# A minibinder against a Pseudoalteromonas DUF2750 protein

The target was a DUF2750 domain-containing protein from Pseudoalteromonas, possibly just one domain of it. Its site included an acidic helical stretch from Ser78 to Asp91, hydrophobic strand residues such as Leu50, Ile73 and Val93, and loops at Asp33 to Val36 and Asp45 to Lys47. All structures and effects on binding described here were computed, and none was tested experimentally.

Target sequence: MNNSNDIEIESQLDSFCEQVREQQTLWLLSAPDGGVASVTSAYDDNKDVLLLWHSEALAQKQCVNEWQDYTAIDISLSEYFDELAPALHDDGVWVGVNWAEGACSELSAQSLVNALTD

Starting binder (66 residues): STPFETEDPALLRILNRYADRVYAYEIRGKRATVRYYEGDYDVRVLIVKMDSGRWLILSIRRRRPQ

The two are predicted to dock like this:
């Protein structure tokens, strides 16, 4: 629970939020068919986690293997608050931030709203 | 030519992939859902419109029918 990996993931969330608050934009990966990149939760094998990045460069780095045909697209912070987070909340879909090398910080869509607001 | 009641061509392009399987759908503003059966599973697709006009498929959930 309080191992170094958990601490690093929590620091990763703080960094994500700092950058997103400054830029007012976050990123996801979209497939040609309209799908979005997601992973299985590290804590619940039955839960999918929609992936978000704080920069185009971080998202684009992940366009390999199963995501090689995906494109990084920007979502304004207001779009996240007004449209994306409520839809994800109603469907019970969580988000994961700055996924790389099999790890990300996972949290509910509403918890991310709370973390991004003062 | 399609059972879906929308004039949004970007949404129609996504919805029409399910036209021969769909048993229920709902379109409310910038949010749409499609439900169909696949084998023994009840599948629900969540689709949301971005400010750019692009629709994204945010979630595909599979459950055994009750």

All substitutions were in the binder. Each mutant was made from and compared with the template, the best design up to that point.

## The Asp33 loop and the acidic helices

With R17E and L56F, the binder's predicted hold on the target loosened greatly. Binder Arg17, in the first helix, had hydrogen-bonded to the backbone of target Asp33, while Leu56, in strand 4, had rested on the target's Leu28, Val36 and Ile73. No reliable pose emerged, so charge repulsion and crowding were only possible explanations.

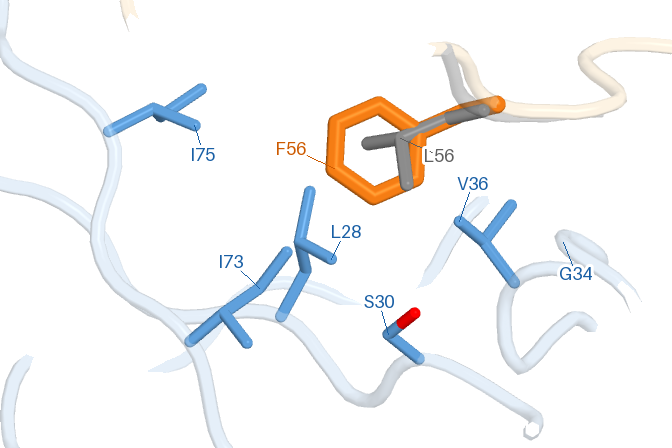
L56F near target Leu28, Val36 and Ile73, with the old side chain gray, the new one orange and target residues blue. These views use one predicted model apiece and draw its polar contacts as dashes; the text follows the consensus of the predictions, so the two can differ.

D51R with Q replacing arginine at 54 (R54Q) seemed favorable to binding in the prediction. Binder loop residue Asp51 had sat close to the like-charged target Glu79. Arg51 kept the backbone hydrogen bond to Glu79, formed a salt bridge with target Asp82 and hydrogen-bonded to Ser76 and Ser78. Gln54, in strand 4, only grazed target Ile73, where arginine had packed. Relief of repulsion plausibly helped, and this mutant became the template.

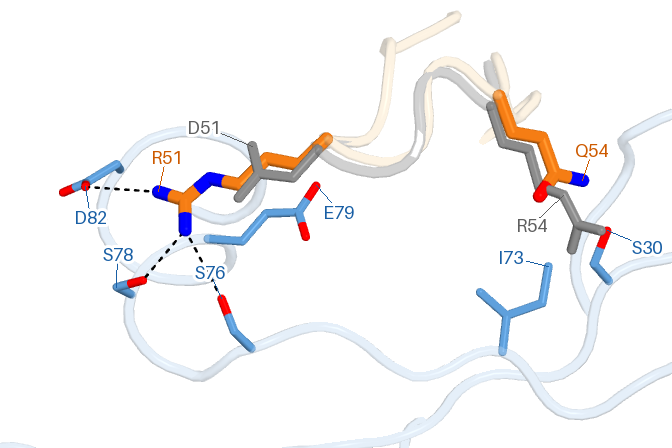
D51R and R54Q near target Ile73, Ser76, Ser78, Glu79 and Asp82.

For R31Y and L46M, the predicted call was greatly reduced binding. Binder Arg31, in strand 2, had paired with target Asp90, and Leu46, in strand 3, had lain against target Ala87 and Asp91. Tyrosine cannot form that salt bridge, but without a trustworthy pose the cause remained uncertain.

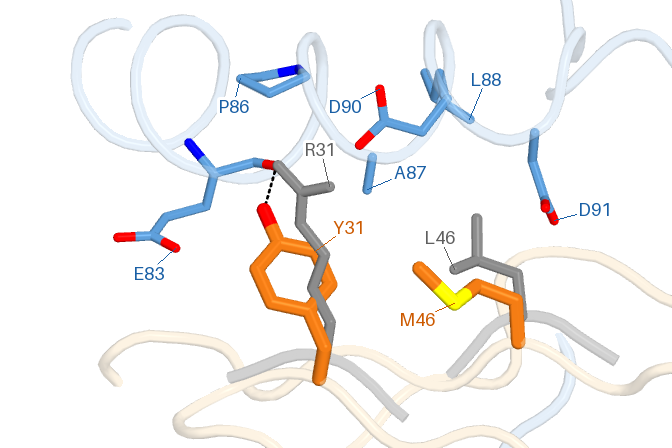
R31Y and L46M near target Ala87, Asp90 and Asp91.

R17H with R61G was annotated as affinity-neutral in the model. The binder arginines had hydrogen-bonded to the backbone at target Asp33 and Asp91, respectively, and neither replacement made steady contact. Both bonds appeared dispensable, and the template was kept.

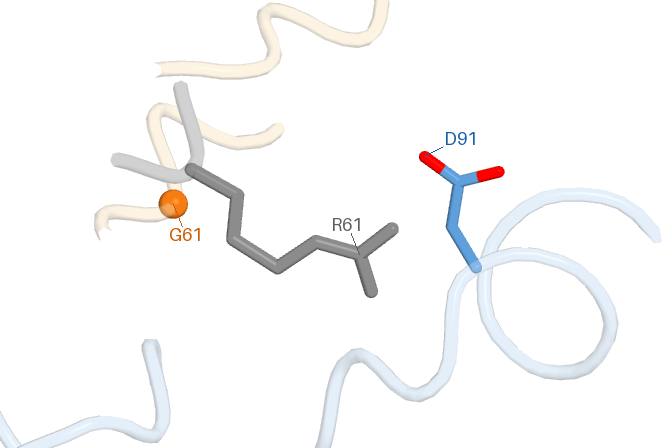
R61G near target Asp91.

## Strand 4 and its neighbors

With T2V, K30N, L58I and S59P, the predicted hold tightened. In strand 4, binder Ile58 kept leucine's contact with target Val36 and exchanged Leu84 and Leu88 for Leu50. Ser59 had touched target Val93, whereas Pro59 lay against Gly35 and made a backbone hydrogen bond to Ser38. Neither binder loop residue, Val2 or Asn30, made steady contact. A better-seated strand may have explained the gain, though no substitution was isolated. All four entered the template.

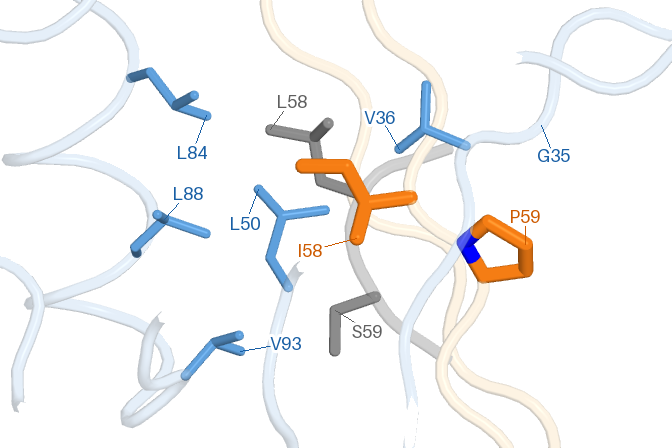
L58I and S59P near target Gly35, Val36, Leu50, Leu84, Leu88 and Val93.

P3K and Q54R appeared to favor modelled binding and were also carried forward. Binder position 3 stayed out of contact. The restored Arg54 kept the hydrogen bond that glutamine had by then made to the backbone of target Asp74, and added a salt bridge with Glu79. That pairing suited the acidic surface, but its share of the gain was unknown.

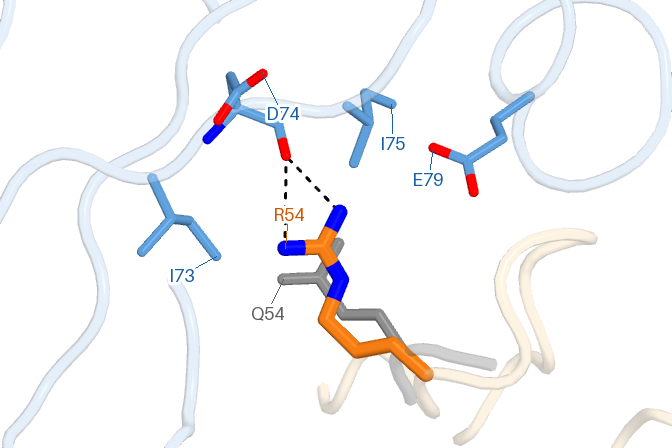
Q54R near target Asp74 and Glu79.

The prediction for R54K and I57R was reduced binding. Binder Lys54 formed its salt bridge with target Asp74 instead of Glu79. Arg57, in strand 4, kept the backbone pairing with target Val36 and the contact with Gly34, but lost isoleucine's contact with Gly35. Isoleucine may have covered these glycines better.

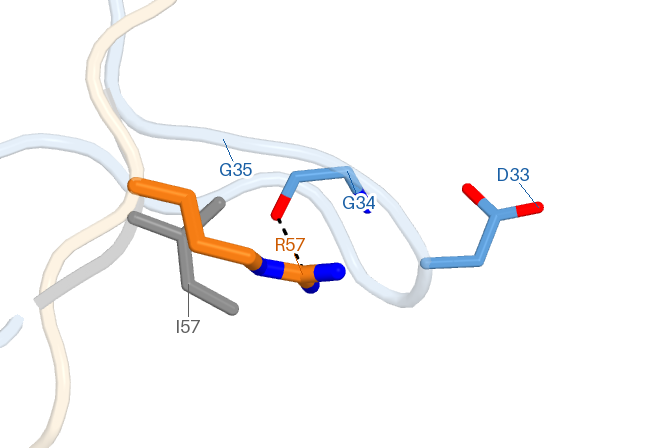
I57R near target Asp33, Gly34 and Gly35.

L46I with P59A was modelled as strongly affinity-reducing, and the pose shifted. Binder Ile46 still met target Asp91, but Ala59 lost proline's contacts with target Gly35 and Ser38 and only brushed Asp48 and Val93. Proline's rigidity may have helped hold the strand in place.

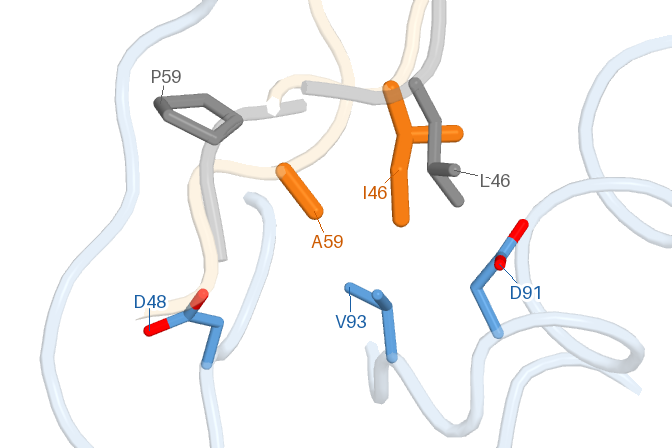
P59A and L46I near target Asp48, Asp91 and Val93, with the old binder laid onto the new pose.

## Around Asp48 and Asp91

With R44K and R51Q, the predicted hold was essentially unchanged, and the template stayed. In strand 3, binder Lys44 kept arginine's salt bridge to target Asp91 but lost the one to Asp48. Gln51 replaced salt bridges to target Asp82 and Glu83 with hydrogen bonds to Ser78, Asp82 and Glu79. A neutral polar side chain apparently sufficed there.

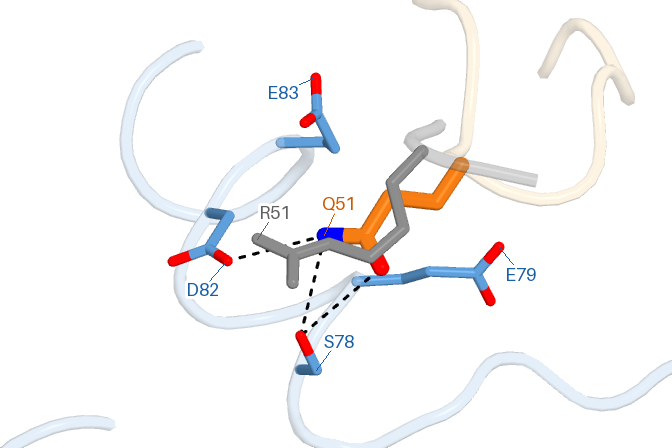
R51Q near target Ser78, Glu79, Asp82 and Glu83.

I58R and I60L seemed very unfavorable to predicted binding. Binder Arg58 gained a salt bridge with target Asp48 and a hydrogen bond to Ser38, but gave up isoleucine's packing on Leu50. Leu60 touched target Asp48 much as isoleucine had. The new polar contacts probably did not repay the cost of placing a charge on a hydrophobic patch.

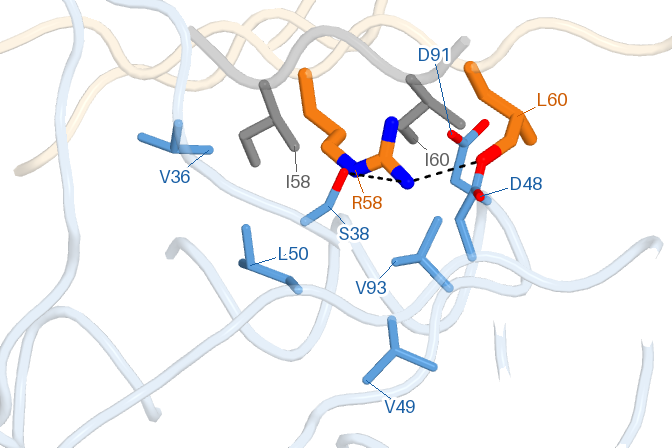
I58R and I60L near target Val36, Ser38, Asp48 and Leu50.

For I57V and I60A, the computed call was weaker binding. Binder Val57 kept the backbone pairing with target Val36 but no longer reached Gly35, while Ala60 still touched target Asp48. Both side chains were smaller, so thinner packing was a plausible cause.

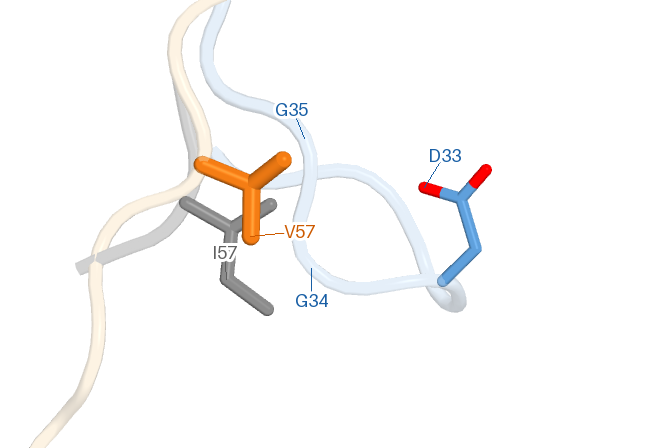
I57V near target Asp33, Gly34 and Gly35.

R28A with L46D was predicted to be sharply affinity-reducing. Binder Arg28, in strand 1, had only grazed target Asp90, and alanine made no steady contact. Asp46 put a negative charge beside target Asp91 where leucine had packed, and binder Ile58 lost its hydrophobic contacts. Repulsion may have contributed, although the mutants with uncharged methionine or isoleucine at 46 had also fared badly.

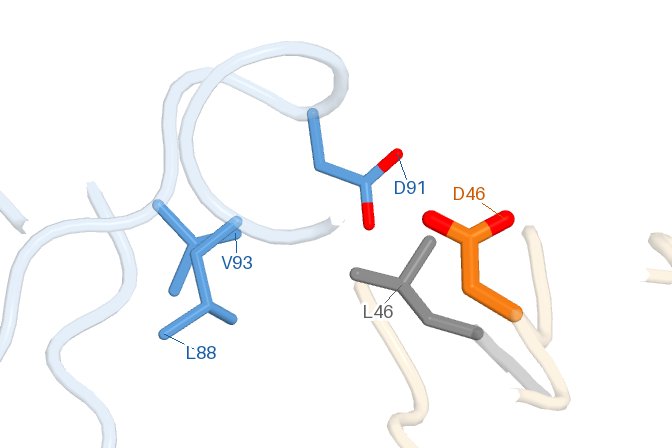
L46D near target Leu88, Asp91 and Val93.

## The Glu79 to Asp90 face

With R51L and P59A, the modelled hold became far looser. Binder Leu51 lay against target Glu79 and Glu83 without arginine's salt bridges, leaving a nonpolar group among acids. Ala59 again lost target Gly35 and Ser38. Both P59A mutants fell steeply, which implicated the proline without isolating it.

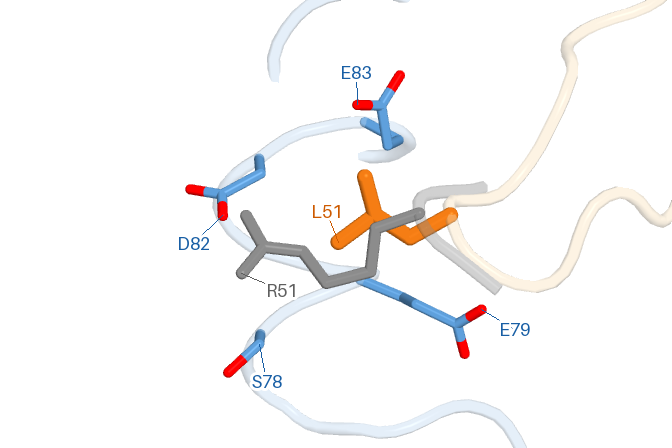
R51L near target Ser78, Glu79, Asp82 and Glu83.

R31P and R51S appeared unfavorable in the binding prediction. Binder Pro31 still touched target Ala87 but lost the Asp90 salt bridge. Ser51 scarcely reached target Glu79 and Glu83, suggesting it was too short to substitute for arginine as glutamine had.

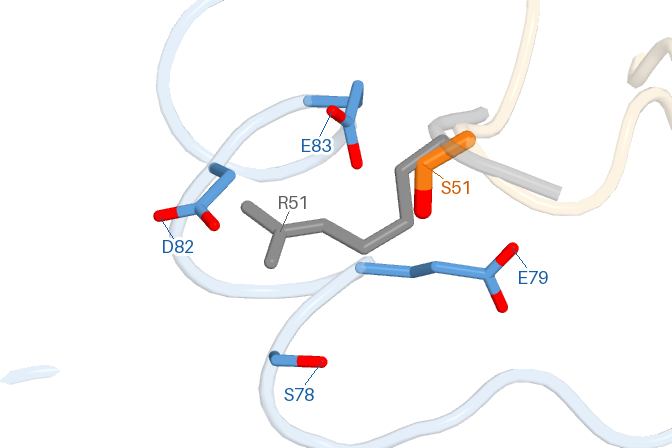
R51S near target Ser78, Glu79, Asp82 and Glu83.

The predicted call for R28E and R54E was no real change, so the template was retained. Neither binder glutamate made steady contact, and the bonds from position 54 to target Asp74 and Glu79 disappeared. The contacts did not explain this tolerance, which cast doubt on the importance of the Arg54 salt bridge.

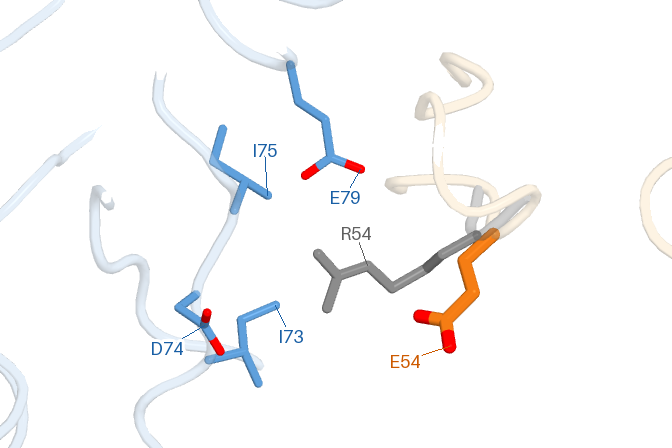
R54E near target Asp74 and Glu79.

The combination of R31D, R51K, R54L and I57S was computed to be strongly affinity-reducing. Binder Asp31 lost target Ala87 and Asp90, and Leu54 lost the bonds to target Asp74 and Glu79. Ser57 kept its backbone pairing but no longer covered the target glycines, while Lys51 retained the salt bridge to target Asp82. Earlier mutants made positions 31 and 57 the likelier causes.

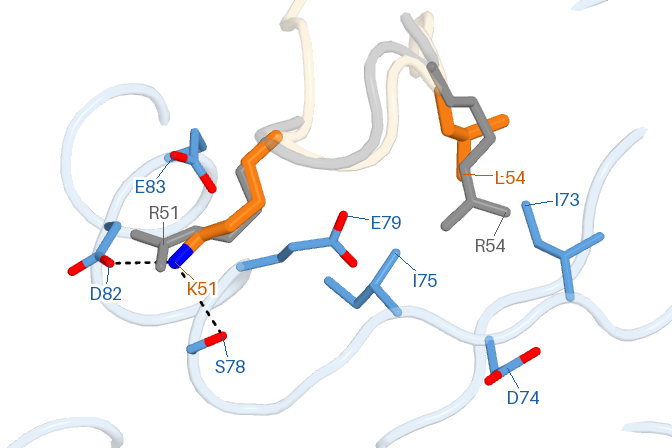
R51K and R54L near target Asp74, Ser78, Glu79, Asp82 and Glu83.

## What the target favored

The best design was the template established by P3K and Q54R. It differed from the start by T2V, P3K, K30N, D51R, L58I and S59P, had a confidently modelled interface and was predicted to bind far better.

Final binder: SVKFETEDPALLRILNRYADRVYAYEIRGNRATVRYYEGDYDVRVLIVKMRSGRWLIIPIRRRRPQ

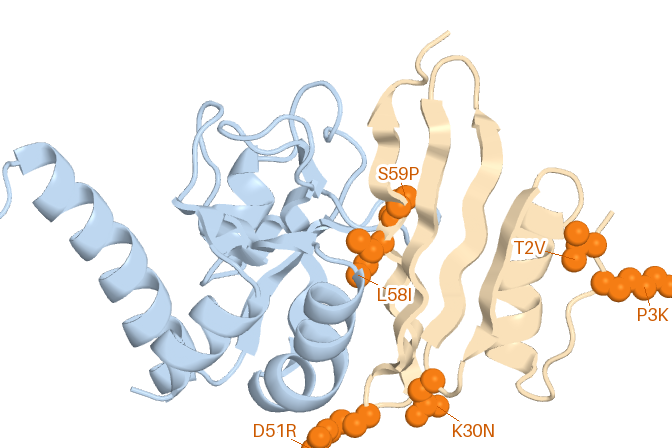
The final complex, with the target pale blue, the binder pale orange and side chains that differ from the start as orange spheres.

Because substitutions always came in groups, preferences at single positions were inferences. The predictions favored a closely packed binder strand 4, with Leu56 and Ile58 on the hydrophobic patch around target Val36, Ile57 over the glycines and Pro59 beside Ser38. Against the acidic helices, they favored binder Arg31 at target Asp90, Leu46 and a basic residue at 44 near target Asp91, and a long basic or neutral polar side chain at 51. Binder positions 28, 54 and 61 looked more forgiving.

The predictions argued against a charge at binder position 58, acids at 31, 46 or 51, short or nonpolar residues at 51, and replacing Leu46, Ile57 or Pro59. Even on this acidic target, they did not favor adding a salt bridge at the expense of hydrophobic packing.